# Supplementary note: nanobody swaps against a Staphylococcus DUF3168 domain-containing protein

The target is a DUF3168 domain-containing protein from Staphylococcus.

Target sequence, numbered from its first residue: MSRHPLVRMYQLINSNDELVQLIKSKQKTKTDELPIFTFKIPETYQKTEYAPFIRLTVINLGNAVYRDNDSDHYLFSFAVETFAKSISEAYEISQKIISIFKTIDSKCFAQDLSEDEEFSLYNNMLSFRVLLNGKEQ

Starting nanobody, numbered sequentially rather than by an antibody scheme: QVKLQESGGGLVQPGGSLRLSCASSVPISSLEAMGWYRQAPGKQRELVAGIYDGGEIEYADSVKGRFTISRDDAKNTVFLQMNSLTTEDTAVYYCNAVRDRDYMLRMYWGQGTQVTVSS

Computed backbone of the complex, before any changes:
């Protein structure tokens, strides 16, 4: 596998027109760039006025396990966090993200809502799991 | 910032061929991914072909065997050779790149080039 699967997940979410338009419709401060980040959210974006914004992180990339038809498979788990000004906004964006990853048979297996009191934002963390074929990668 | 410039689109008859080019303002060896997406009227944008750091290539099922993606690092250019075109291939084709810099992935789009397949 020569491409880290997080890059693929980033491409899927950042290239989806419906999600892009949904995020733009919620932005108080309009930007030319869609605020989708991996691992680290820049300090300059950690403000309520730039919400909603999204962060992708790796939970786990499993070792090659059982061969099924001469193909190795990997279990990739990743998180997608939506930071938003309200619970309903975070939930609405999260539902669209879930539908995007359904297209590659990636199931959301957890949602964890929290509040960042310092920034006055809600964080809805979605956890996804996808089975990847190492022969194709 | 990465700037992407497409060329090579146009009108072609069914069964014909076109070659799209995408020039990058930065070395393509510095990019995580480059590729082609397309959007037909009334449809969502879809991946057509991608080429990734380390040489992996991906194609949409609808274009496998007809389209070939390639790169020329010396010219900072990615190509899409499109053969056996059908009217279903009519769309705006967008060059796309993903860059990893300072622990941040960024996605860049070209302006798009129209490909029209009709008699």

Every structure and every outcome below was computed by a structure prediction model; none was measured in an assay.

## The middle of CDR2

**Trial 1** made one swap in CDR2, Y52->K. The predicted effect was strongly negative, and the working design stayed as it was. In the starting design, the binder's Y52 lay against the target's R3 and hydrogen-bonded to it. With K52, the model found no dependable placement on the target, so there are no new contacts to compare. A likely reason is charge: lysine brings a positive group towards an arginine that is also positive, and gives up the tyrosine ring.

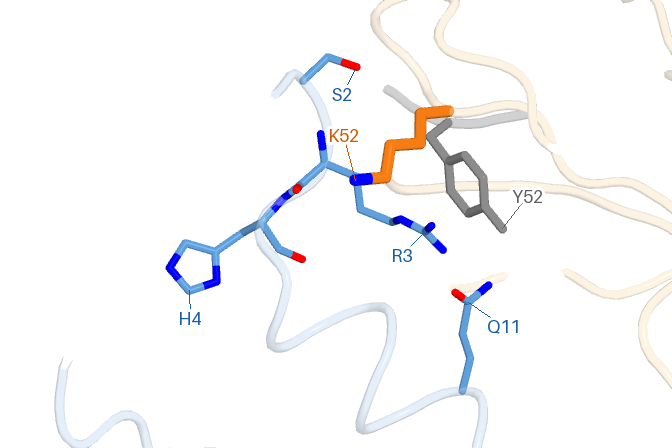
Y52->K laid onto the earlier design's pose, with the old side chain in gray, the new one in orange, and target residues S2, R3, H4 and Q11 in blue. Only one of the repeated predictions is pictured each time, with dashes for its possible hydrogen bonds; the text goes by what most predictions agree on, which may be fewer bonds.

**Trial 2** changed the same residue to the other long basic side chain, Y52->R. Again the predicted effect was strongly negative, and the swap was dropped. The contact and hydrogen bond that Y52 made with the target's R3 had no reliable replacement, as the complex was once more left without a trustworthy pose. Arginine is larger than lysine and can form more hydrogen bonds, yet it fared no better, which fits the idea that positive charge is poorly suited to this spot beside R3.

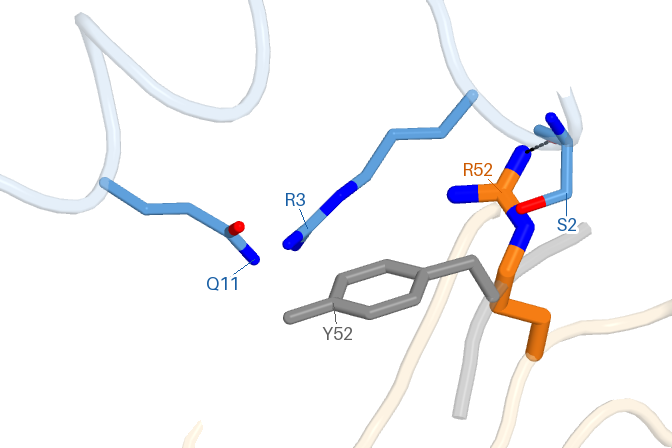
Y52->R, shown with target residues S2, R3 and Q11.

## The tip of CDR3, with CDR1 beside it

**Trial 3** paired a CDR1 swap, A33->L, with a CDR3 swap, R106->S. The predicted effect of the pair was strongly negative, and neither was kept. A33 had only grazed the target's Q11, whereas R106 lay along the target's E33 and formed a salt bridge with it. No firm pose emerged for the variant. Serine is too short and too weakly polar to replace arginine's reach and charge, which may have contributed, but the added bulk of L33 could also have done harm. The trial cannot separate the two.

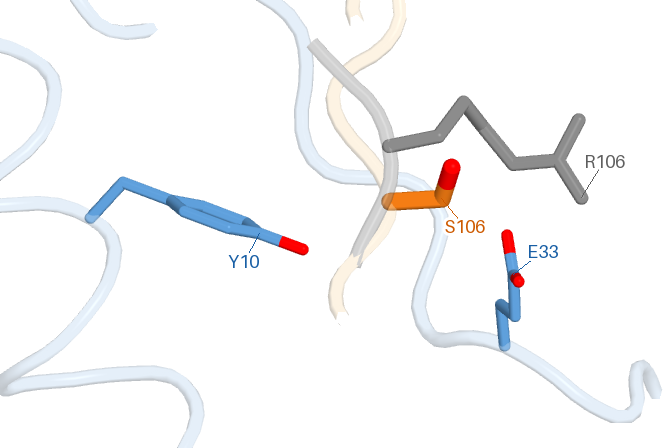
R106->S at the tip of CDR3, shown with target residues Y10 and E33.

**Trial 4** combined two CDR3 swaps, L105->K and M107->L. Together their predicted effect was strongly negative, so the working design did not change. L105 had rested on the target's Y10 and T38, and M107 on Y10, Q11 and N14; the backbone of each also hydrogen-bonded to Y10. The variant had no well-defined placement. Lysine puts a charge where leucine had offered a greasy surface to an aromatic ring, a plausible cost. M107->L is the milder change chemically, but its share remains unknown.

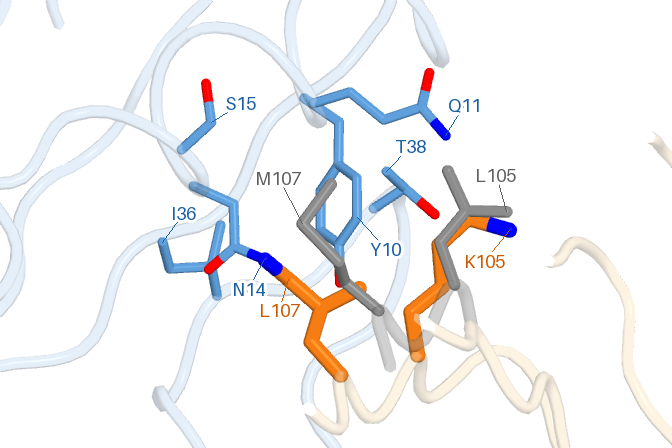
L105->K and M107->L, shown with target residues Y10, Q11, N14, S15, I36 and T38.

**Trial 5** made a single CDR3 swap, R106->K. The predicted effect was positive, and K106 was carried into the working design. R106 had both touched the target's E33 and formed a salt bridge with it; K106 kept the touch, but the salt bridge was no longer modelled. That local change does not explain the gain. Elsewhere the binder had shifted: E32 now formed a salt bridge with the target's R3, L47 met R8 and Y52 reached H4, while Y37 lost S15, Q39 lost its hydrogen bond to D17 and Q44 lost its own to E18. The improvement may come from this resettling rather than from position 106 itself.

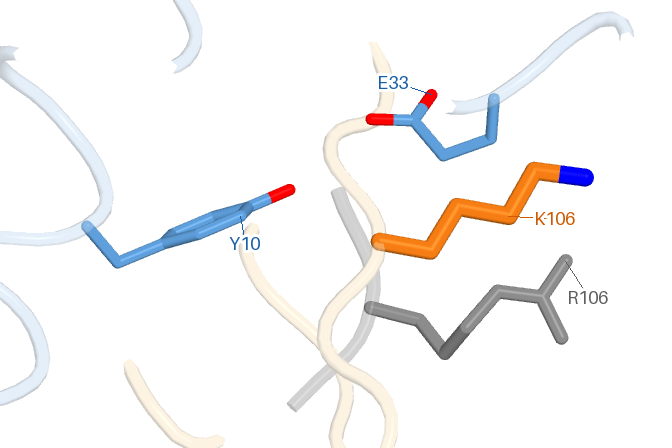
R106->K, shown with target residues Y10 and E33.

## CDR2 and CDR3 together

**Trial 6** joined a CDR2 swap, E58->D, to a CDR3 swap, V98->A. The predicted effect was strongly negative, and both were discarded. In the working design, E58 lay against the target's R8 and formed a salt bridge with it, while V98 nestled against V7, Y10 and Q11. The variant lacked a credible pose. Both swaps shorten a side chain: aspartate keeps the charge with less reach, and alanine leaves less nonpolar surface. Lost size is therefore a reasonable suspicion, though not one that can be assigned to either position.

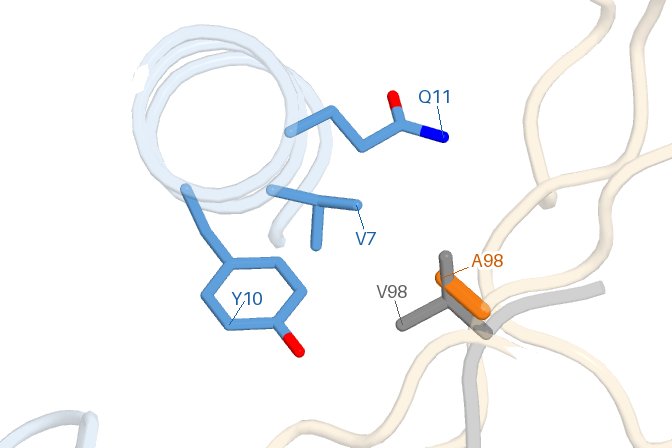
V98->A, shown with target residues V7, Y10 and Q11.

**Trial 7** put threonine at two places, E56->T in CDR2 and Y103->T in CDR3. The predicted effect was strongly negative, and the working design was retained. E56 had hydrogen-bonded to the target's S2 and touched H4; T56 kept H4 and added Q137. Y103 had paired backbone to backbone with T38 and laid its ring on K40. T103 kept the pairing, and its side chain hydrogen-bonded to the backbone of K40, but the ring's contact was gone. A new salt bridge from the binder's K64 to E136 did not compensate. Losing the broad aromatic surface over K40 may have mattered, though E56->T could share the blame.

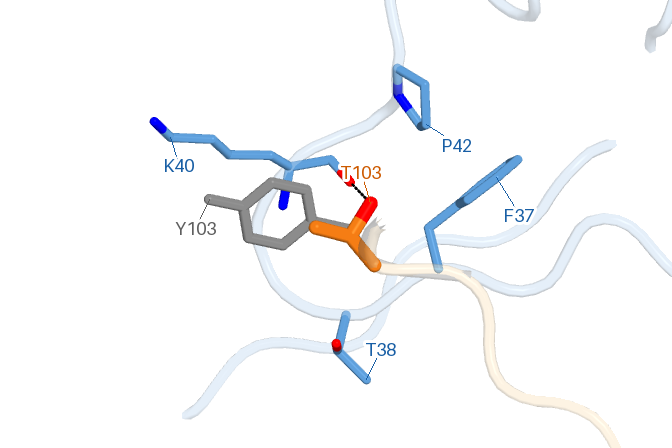
Y103->T, shown with target residues F37, T38, K40 and P42.

**Trial 8** tested one CDR2 swap, E58->W. The predicted effect was positive, and W58 joined K106 in the working design. E58 had contacted the target's R8 and held it in a salt bridge. W58 gave up that charge pairing but still lay against R8, and the framework residue Y37 regained contact with S15. Tryptophan's large aromatic face can sit well against an arginine side chain, which may more than repay the lost salt bridge.

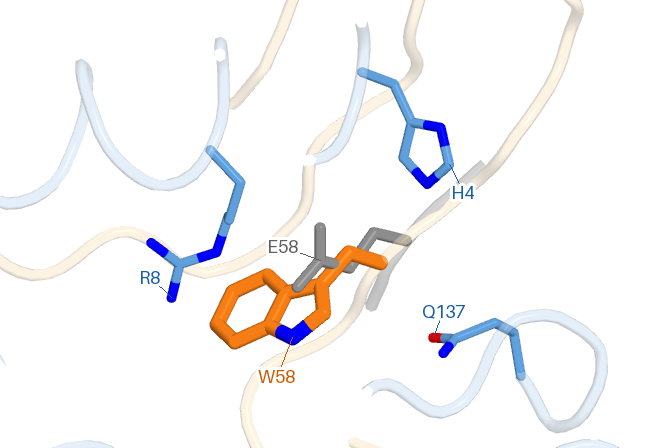
E58->W, shown with target residues H4, R8 and Q137.

**Trial 9** changed the base of CDR3 with N96->M. The predicted effect was negative, though less severely so than in the trials where the pose was lost, and N96 was kept. Before and after, residue 96 made only marginal contact with the target's Q11. The differences lay elsewhere: E32 no longer touched V7, Y37 lost S15 and M104 lost Y45. The direct contacts do not account for the result; the longer, nonpolar methionine may have disturbed how the neighbouring loops settle.

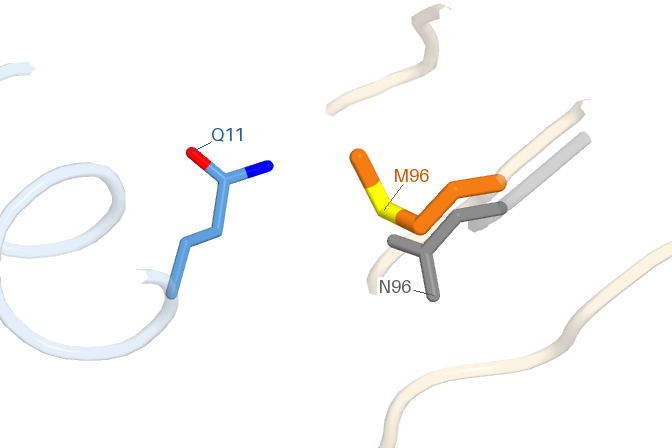
N96->M, shown with target residue Q11.

**Trial 10** altered neighbouring CDR3 residues, D102->I and Y103->D. The predicted effect of the pair was strongly negative, and neither went forward. D102 had touched the target's P42, while I102 found no stable partner. D103 preserved the backbone pairing with T38 but not the tyrosine's contact with K40. The backbone bond from L105 to I36 and the contact from M104 to Y45 also vanished. There were gains, including a salt bridge from K106 to E33 and a hydrogen bond from E56 to H4, but they did not rescue the variant. Aspartate's charge is opposite to that of K40, yet it is much smaller than tyrosine, so lost surface is again a possible cause.

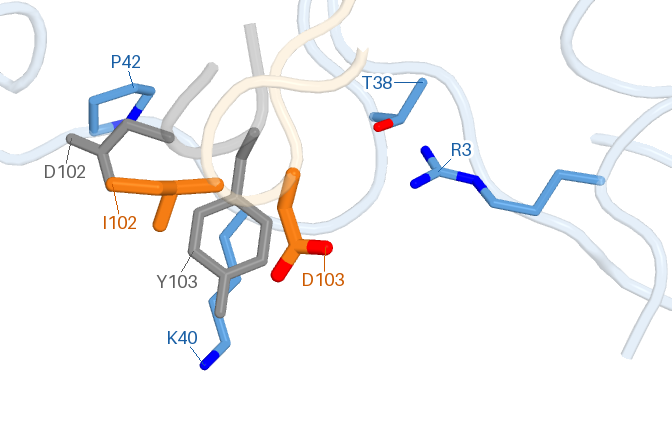
D102->I and Y103->D, shown with target residues R3, T38, K40 and P42.

**Trial 11** combined E56->G in CDR2 with Y103->R in CDR3. The predicted effect was strongly negative, and the working design stood. E56 had rested on the target's H4; G56, with no side chain to offer, merely brushed S2. R103 placed a positive charge close to the positive K40, and the contacts Y103 had made with K40 and T38 were no longer present. Salt bridges from the binder's E32 and D100 to R3 disappeared as well. Repulsion at K40 is a natural suspect, but the glycine was never tested apart from it.

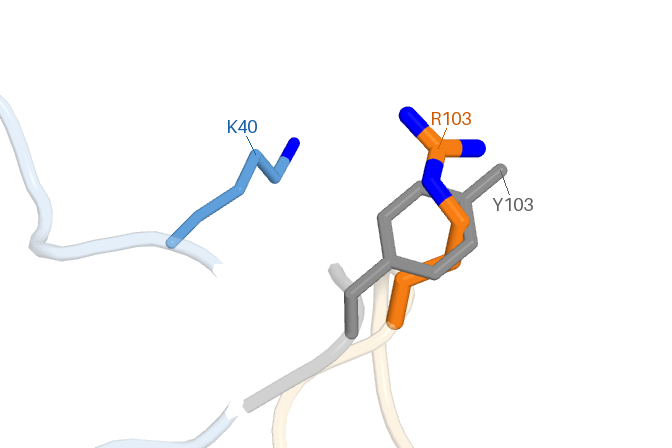
Y103->R, with the old binder laid onto the new pose, shown with target residue K40.

## The edges: CDR1 and the end of CDR2

**Trial 12** made one CDR1 swap, E32->T. The predicted effect was neutral, and E32 stayed in place. E32 had formed a salt bridge with the target's R3 and touched V7; T32 kept only the contact with V7. Meanwhile, Y37 gained a hydrogen bond to the backbone of Q11, and W109 came to rest on S15. The charge pairing with R3 may therefore be worth little here, or the new contacts may have made up for it.

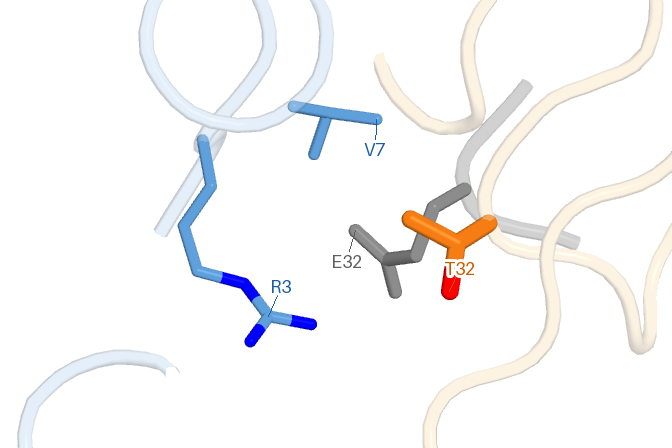
E32->T, shown with target residues R3 and V7.

**Trial 13** replaced one aromatic residue in CDR2 with another, W58->Y. The predicted effect was neutral, and W58 was retained. Both side chains lay against the target's R8, and no other contact changed. The likeliest reading is that an aromatic ring meets the need at this position, whether it is tryptophan's or the smaller one of tyrosine.

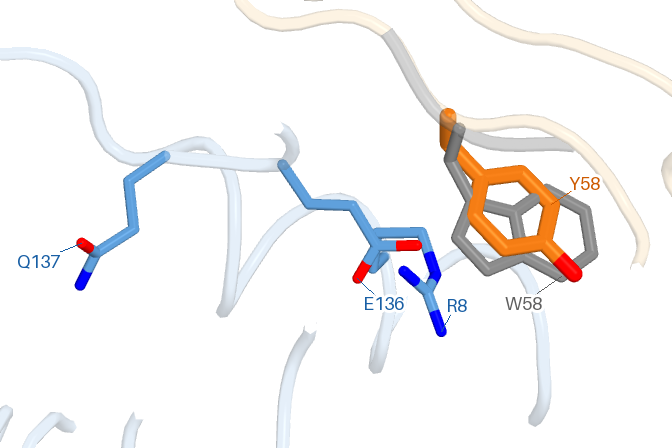
W58->Y, shown with target residues R8, E136 and Q137.

## CDR2 and the CDR3 tip

**Trial 14** paired W58->E in CDR2 with M104->L in CDR3. The predicted effect was strongly negative, and both were rejected. E58 recovered its salt bridge with the target's R8. M104 had spanned E33, P35, F37 and Y45, whereas L104 reached only P35 and F37. Trial 8 had already favored tryptophan over glutamate at 58, so that reversal should carry some cost. The loss here looked larger, which suggests that leucine's shorter reach also hurt, although M104->L was not tried alone.

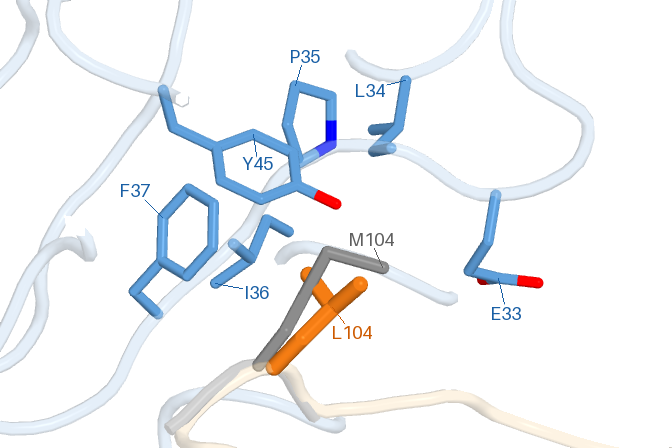
M104->L, shown with target residues E33, L34, P35, I36, F37 and Y45.

**Trial 15** joined E56->P in CDR2 to K106->I in CDR3. The predicted effect was positive, and both entered the working design. E56 had touched the target's H4; P56 did so too and added Q137. I106 kept the contact with E33 that K106 had made. W109 gained S15, while E32 lost V7. Proline is rigid, which may help hold CDR2 in place, but the benefit cannot be divided between the two swaps.

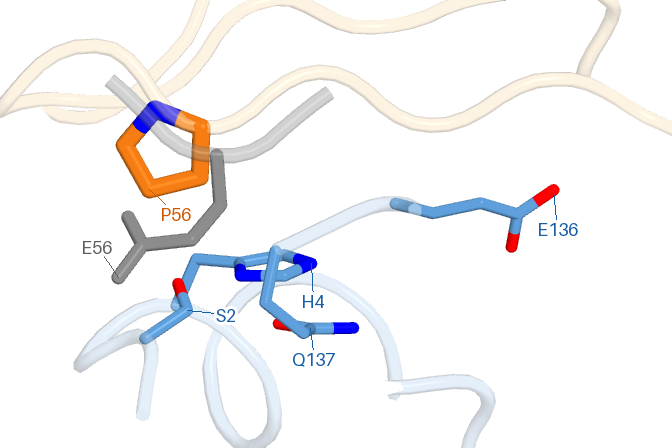
E56->P, shown with target residues S2, H4, E136 and Q137.

## The final design

The best design overall is the one reached in trial 15. It differs from the start by E56->P, E58->W and, by way of lysine, R106->I. Its predicted improvement over the start is large, and the model places it with confidence.

Final nanobody: QVKLQESGGGLVQPGGSLRLSCASSVPISSLEAMGWYRQAPGKQRELVAGIYDGGPIWYADSVKGRFTISRDDAKNTVFLQMNSLTTEDTAVYYCNAVRDRDYMLIMYWGQGTQVTVSS

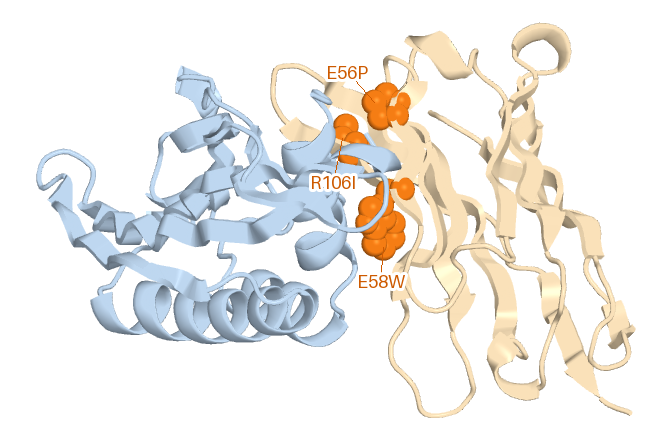
The whole final complex, with the target in pale blue, the binder in pale orange, and the side chains that differ from the start as orange spheres.

## What this target wants from a binder

The predictions favor a CDR3 that lies along the target's first helix, around Y10, Q11 and N14, and pairs with the strand at I36 and T38. Binder residues L105 and M107 supply nonpolar side chains and backbone hydrogen bonds to Y10. V98 and M104 add further nonpolar contact. Swaps at all four positions did badly, but always in company, so their individual worth is inferred.

In CDR2, position 52 calls for tyrosine, and the evidence against lysine and arginine is direct. In the final model, Y52 meets H4, V7 and Q11. Position 58 favors a broad aromatic side chain against R8, with tryptophan and tyrosine about equal. At 56, proline is the favored choice, with the caution that it arrived alongside another swap.

Position 103 appears to want tyrosine over K40. Threonine, aspartate and arginine all fared poorly there, each with a partner swap. Position 106 needs enough side chain to reach E33: lysine did well alone and isoleucine did well in a pair, so a salt bridge seems unnecessary.

The predictions advise against positive charge near R3, and probably near K40. They also caution against trimming the nonpolar side chains of CDR3, and against methionine at 96, even though that residue hardly meets the target.